# Side-chain edits in an antibody Fv modelled against an anti-sigma factor antagonist

The target was an anti-sigma factor antagonist from Pseudomonadota.

Target sequence (residues cited without a prefix): MAFSTIVEMNGREAWITLDGELDAGVAGEFRQAIEQVAQHKPEKLVLFASKLQFMASAGLRVLVFAKQHMGREVSIHVVGASGPVLNTLLMSGFDQSVYLQESYP

Starting Fv (heavy chain H: and light chain L:, each numbered sequentially): VH: EVQLQQSGPELVKPGASVKISCKASGYDFSEYVINWVKQSPEKSLEWIGEMLVGYNFATYNQNFKAKATLTVDQSSSTAYMQLKSLTSEDSAVYYCARSEFPYGGSDITGMDVWGTGTTVTVSS VL: DIQMTQSPASLSASVGATVTITCRTSENVKNALAWYQQRQGKSPQLLVYAASNLADGVPSRFSGSGSGTQYSLKINSLQSEDVARYYCQHLGIIPYTFGGGTQLEIK

All structures and outcomes described here were computed from predicted models of the binding interface, and none was measured.

1. The first variant carried leucine in place of H:Phe57 and aspartate in place of H:Gly104, and was predicted to weaken binding greatly. In the starting design, H:Phe57 lay against target Val64 and Phe94, while H:Gly104 grazed Ala27 and Gly28. The variant could not be placed reliably on the target. Either the loss of aromatic surface or a charged side chain at a formerly flexible loop position may have been responsible. The starting design remained the incumbent.

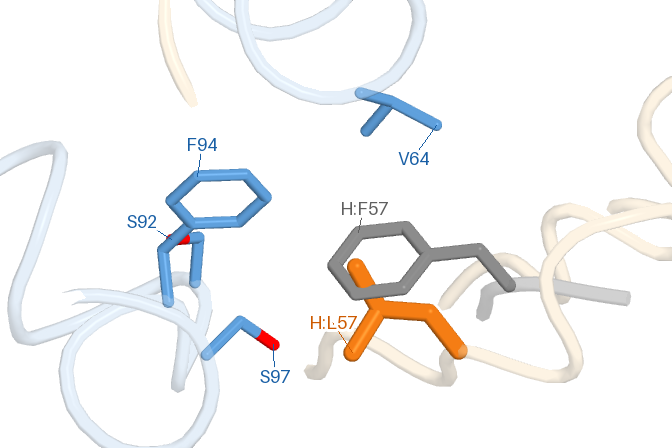
Leucine in place of H:Phe57, with the old side chain in gray, the new one in orange and target Val64, Ser92, Phe94 and Ser97 in blue. In every panel, a dashed line is a polar contact in that particular model; some don't hold up in repeat predictions, and the text doesn't count them.

2. With leucine in place of L:Gly92, predicted affinity rose. The glycine had engaged target Ser57 through backbone hydrogen bonds. Leucine preserved these and added a side chain that rested on target Phe54, probably burying nonpolar surface that glycine could not cover. This variant became the incumbent.

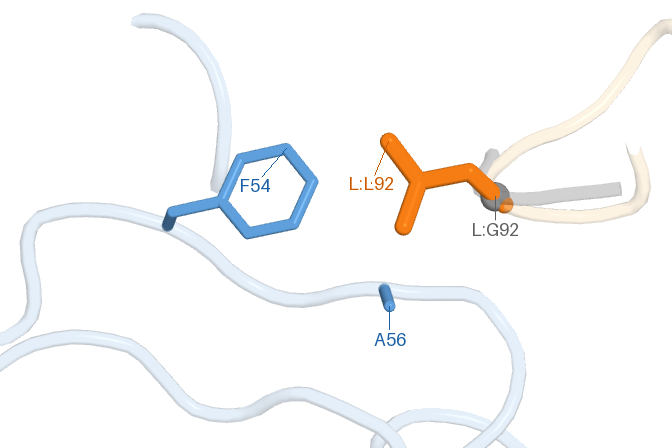
Leucine in place of L:Gly92, beside target Phe54 and Ala56.

3. Glycine in place of H:Ser30, together with lysine in place of H:Tyr103, left predicted affinity essentially unchanged. Neither residue at H:30 made a persistent target contact. Lysine gave up the tyrosine's packing against target Arg31 but retained the backbone hydrogen bond to it, which suggested that the ring contributed little. The incumbent was kept.

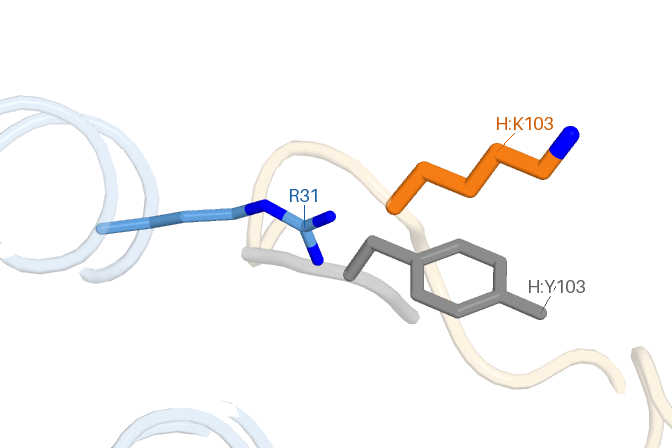
Lysine in place of H:Tyr103, shown with target Arg31.

4. A variant with phenylalanine in place of H:Leu52 and valine in place of H:Phe57 was expected to reduce affinity. H:Phe52 reached target Arg61 as well as Val64, whereas H:Val57 kept Phe94 but lost Val64. Elsewhere, H:Phe101 gained contact with Val64, L:Lys30 formed a salt bridge to Asp23, and H:Tyr55 left Phe65. The smaller side chain at H:57 may have outweighed these gains, although the pairing did not isolate it. Neither edit was retained.

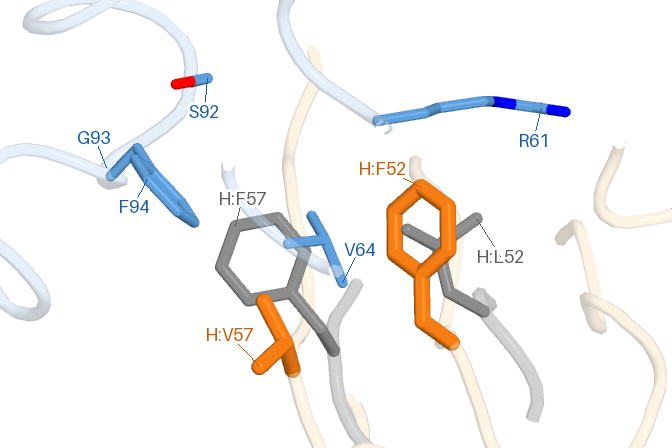
Valine in place of H:Phe57 and phenylalanine in place of H:Leu52, among target Arg61, Val64, Ser92, Gly93 and Phe94.

5. Leucine in place of H:Thr59 and isoleucine in place of H:Glu100 were jointly disfavored by the calculation. The threonine's contact with target Ser92 became marginal, and the backbone hydrogen bond from H:100 to target Arg61 disappeared. New contacts elsewhere, including H:Leu52 with Arg61 and H:Ile108 with Ala24, did not compensate. These hydrophobic side chains may have suited their polar neighbors poorly, and the incumbent stood.

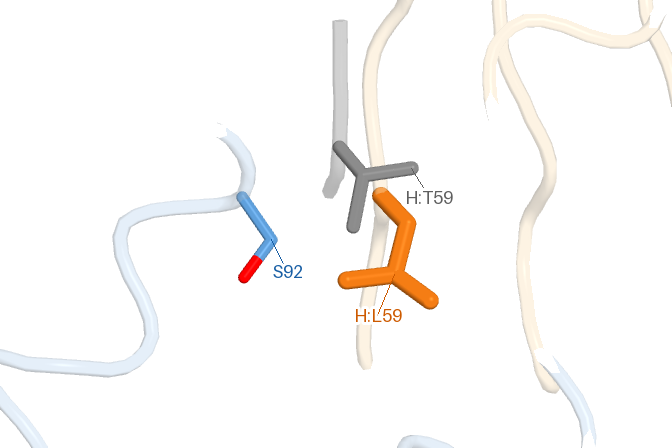
Leucine in place of H:Thr59, next to target Ser92.

6. Alanine in place of L:Lys30 was predicted to impair binding severely. The lysine had formed a salt bridge with target Glu21 and lain along Asp23 and Phe54, and without it no dependable binding arrangement emerged. Since this was the only edit, it implied that a long, positively charged side chain mattered at this acidic patch. The lysine was kept.

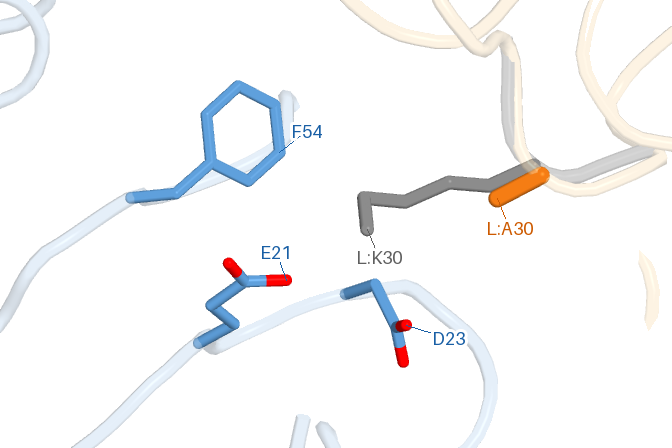
Alanine in place of L:Lys30, with target Glu21, Asp23 and Phe54.

7. Predicted affinity fell sharply with histidine in place of H:Leu52 and valine in place of H:Ser106. Histidine maintained the contact with target Val64 and added Arg61, while valine, like serine, only brushed Ala24. The contacts did not explain the decline, though a polar ring between a nonpolar valine and a cationic arginine could have been costly. The variant was discarded.

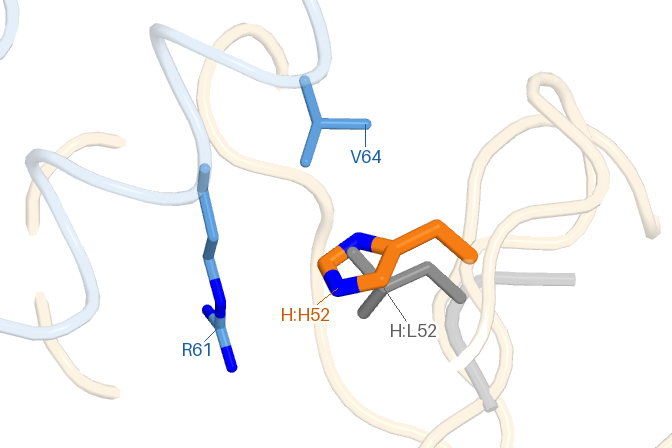
Histidine in place of H:Leu52, beside target Arg61 and Val64.

8. Phenylalanine in place of H:Leu52, combined with arginine in place of L:Lys30, was predicted to strengthen binding greatly. Arginine retained the lysine's packing and formed salt bridges to target Asp23 as well as Glu21, plausibly because its broad guanidinium group can span neighboring carboxylates. H:Phe52 again extended from Val64 to Arg61, where a ring could offer a cation–π interaction. H:Tyr55 exchanged target Phe65 for Lys67, Phe94 and a hydrogen bond to Ser97, while H:Tyr103 and L:Ile93 lost packing against Arg31 and Ala56, respectively. The benefit could not be divided between the edits, and both entered the incumbent.

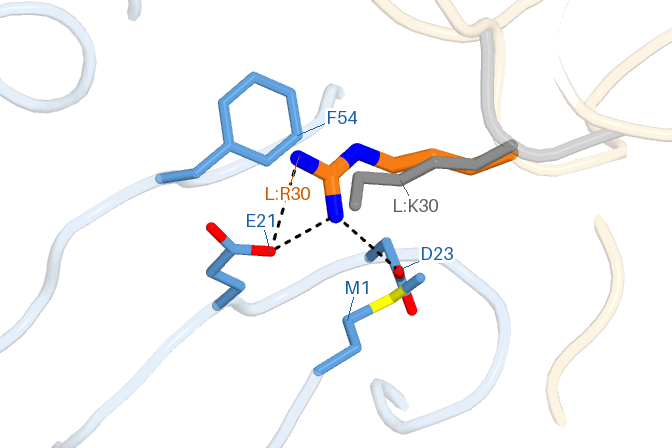
Arginine in place of L:Lys30, near target Glu21, Asp23 and Phe54.

9. Serine in place of H:Phe57 and glutamine in place of H:Tyr103 were together expected to reduce affinity substantially. The phenylalanine had covered target Val64, Gly93 and Phe94, whereas serine made no lasting contact. H:Tyr55 also lost Phe94 and its hydrogen bond to Ser97. Glutamine preserved the backbone bond to Arg31, so uncovering the hydrophobic patch seemed the likelier cause. The incumbent was unchanged.

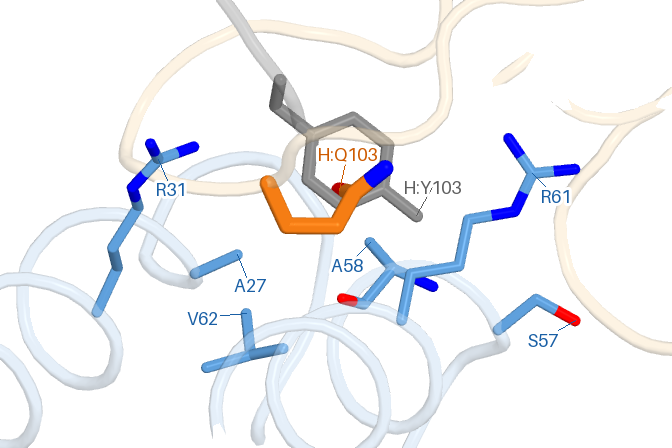
Glutamine in place of H:Tyr103, with nearby target residues including Ala27, Arg31, Ala58 and Arg61.

10. The calculation was about neutral toward phenylalanine in place of H:Tyr55 with lysine in place of H:Tyr103. H:Phe55 still lay against target Val64, Lys67, Phe94 and Ser97, but lacked the tyrosine's hydrogen bonds to Arg72 and Ser97. H:Lys103 lost the backbone bond to Arg31. These polar interactions apparently gave little net benefit, perhaps because water can satisfy the same groups. The edits were not carried forward.

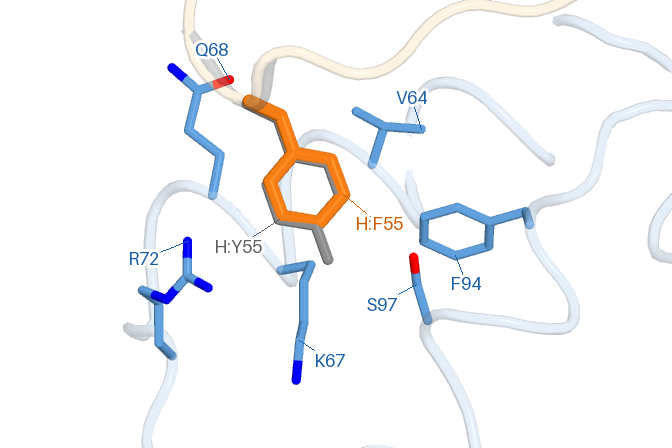
Phenylalanine in place of H:Tyr55, among target Val64, Lys67, Gln68, Arg72, Phe94 and Ser97.

11. Phenylalanine in place of H:Gly105 made no appreciable difference to predicted affinity. Both residues merely skirted target Arg31, so the added ring seemed to find no surface to bury. The incumbent kept its glycine.

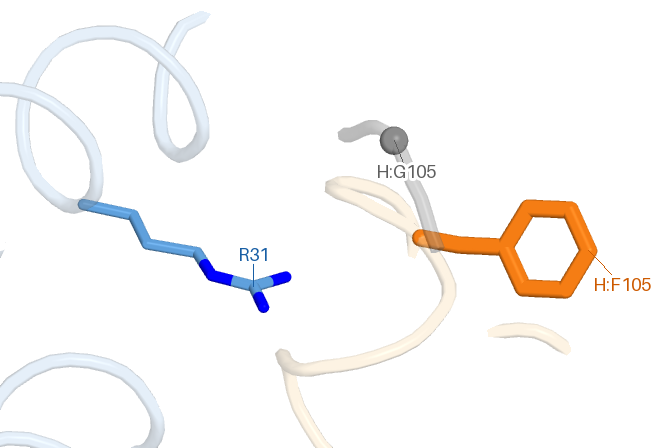
Phenylalanine in place of H:Gly105, shown with target Arg31.

12. Leucine in place of H:Phe101 and glutamate in place of L:Ala32 were expected to enhance affinity as a pair. Leucine stayed against target Arg61 and Val64 but relinquished Phe65, and glutamate reached Ala24, where alanine had made no stable contact. Elsewhere, the H:Ser30 backbone gained a hydrogen bond to target Gln68 and H:Glu31 bonded to Gln68 and His69, although H:Ile108 lost Ala58. Part of the benefit may therefore have come from a resettling of the interface. Neither edit could be credited alone, and the variant became the incumbent.

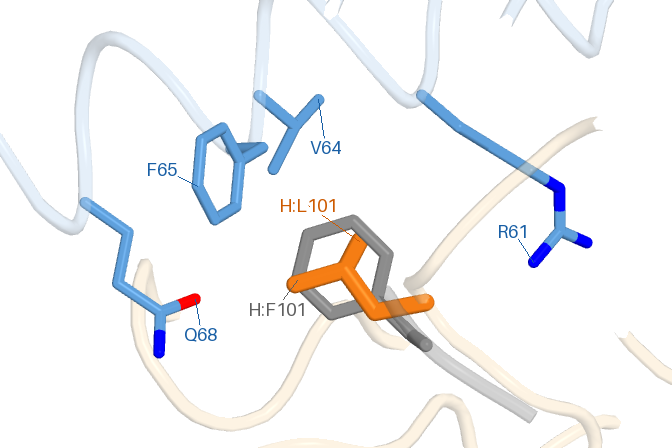
Leucine in place of H:Phe101, beside target Arg61, Val64, Phe65 and Gln68.

13. With histidine in place of H:Tyr55 and glutamine in place of L:Leu91, predicted affinity fell. Histidine touched and hydrogen-bonded to target Val64 and Gln68, but no longer reached Lys67, Arg72, Phe94 or Ser97. The bonds from H:Ser30 and H:Glu31 also vanished. Position L:91 remained only marginally in contact with Ser57, which pointed tentatively to the smaller, more polar ring at H:55. Both edits were dropped.

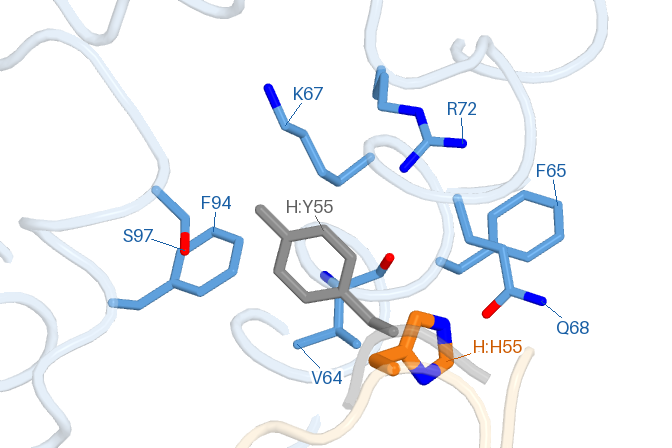
Histidine in place of H:Tyr55, with target residues including Val64, Lys67, Gln68, Arg72 and Phe94.

14. Tryptophan in place of L:Glu32 was strongly disfavored by the calculation. The indole met target Gly25 in addition to Ala24, but H:Glu31 lost its bonds to Gln68 and His69, and H:Leu101 came away from Val64. The bulky ring may have shifted the Fv, gaining local contact at the heavy chain's expense. Glutamate stayed in the incumbent.

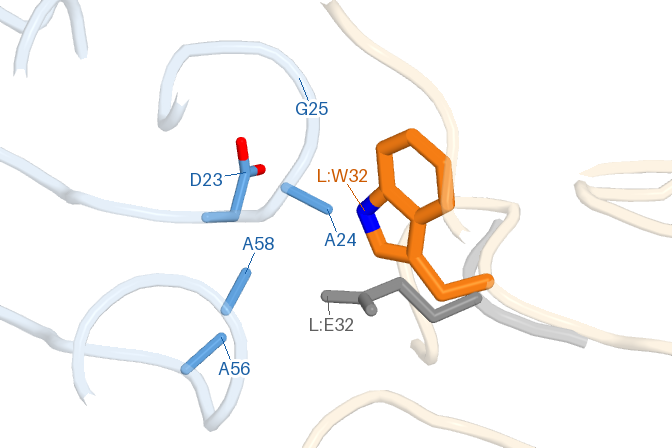
Tryptophan in place of L:Glu32, near target Asp23, Ala24, Gly25, Ala56 and Ala58.

15. A variant bearing tyrosine in place of H:Phe52 and proline in place of L:Arg30 was predicted to weaken binding greatly. Tyrosine preserved the contacts with target Arg61 and Val64 and added a hydrogen bond to Arg61. Proline, short and uncharged, forfeited the salt bridges to Glu21 and Asp23 along with the Phe54 contact. That loss probably dominated, in keeping with variant 6, and the tyrosine's own effect remained unknown. The incumbent stood.

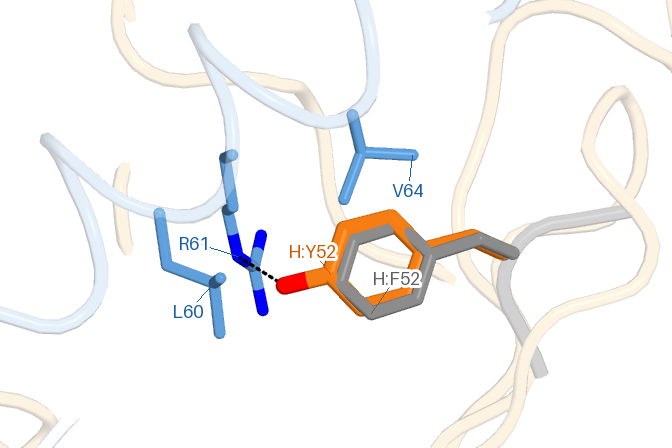
Tyrosine in place of H:Phe52, beside target Leu60, Arg61 and Val64.

16. Isoleucine in place of H:Phe52 was predicted to impair binding. It still met target Val64 but fell short of Arg61. The hydrogen bonds from H:Ser30 and H:Glu31 were lost too, and a new contact between L:Ile94 and Met91 did not make up the deficit. This single edit suggested that phenylalanine's reach across Arg61 and Val64 had value of its own, and the ring was retained.

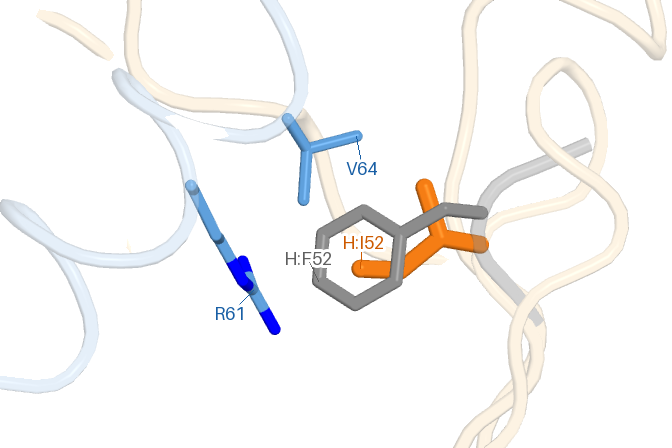
Isoleucine in place of H:Phe52, with target Arg61 and Val64.

Variant 12 was the best design overall, with a confidently modelled interface and a predicted affinity far above that of the starting Fv. It carried H:Phe52, H:Leu101, L:Arg30, L:Glu32 and L:Leu92.

Final sequence: VH: EVQLQQSGPELVKPGASVKISCKASGYDFSEYVINWVKQSPEKSLEWIGEMFVGYNFATYNQNFKAKATLTVDQSSSTAYMQLKSLTSEDSAVYYCARSELPYGGSDITGMDVWGTGTTVTVSS VL: DIQMTQSPASLSASVGATVTITCRTSENVRNELAWYQQRQGKSPQLLVYAASNLADGVPSRFSGSGSGTQYSLKINSLQSEDVARYYCQHLLIIPYTFGGGTQLEIK

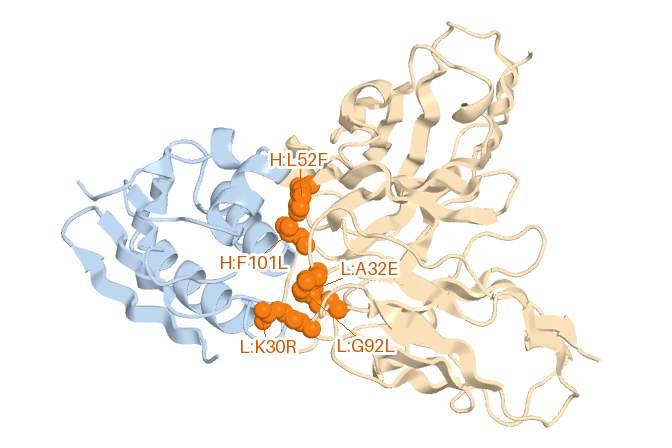
The whole final complex, with the target in pale blue, the binder in pale orange and side chains that differ from the start as orange spheres.

Taken together, the predictions favored a binder that engaged both the target's acidic loop and its hydrophobic surface around Val64 and Phe94. Target Glu21 and Asp23 called for a long cationic side chain at L:30, which was arginine in the best design. The hydrophobic surface was best served by aromatic rings: phenylalanine at H:52 across Arg61 and Val64, phenylalanine at H:57 against Phe94, and tyrosine or phenylalanine at H:55. Leucine at L:92 covered target Phe54 while preserving the backbone bonds to Ser57, and H:Leu101 and L:Glu32 were favored as a pair. The salt bridge from H:Glu50 to Arg61 and the hydrogen bond from L:Tyr96 to Ser57 appeared in both the starting and final models, but neither position was edited.

The calculations argued against removing the charge at L:30, placing tryptophan at L:32 or using isoleucine at H:52. Paired edits, which gave less certain evidence, also argued against smaller residues at H:57, histidine at H:52 or H:55, and hydrophobic replacements at H:59 and H:100. Glycine at H:30, lysine at H:103 and phenylalanine at H:105 appeared to be tolerated but offered no predicted gain.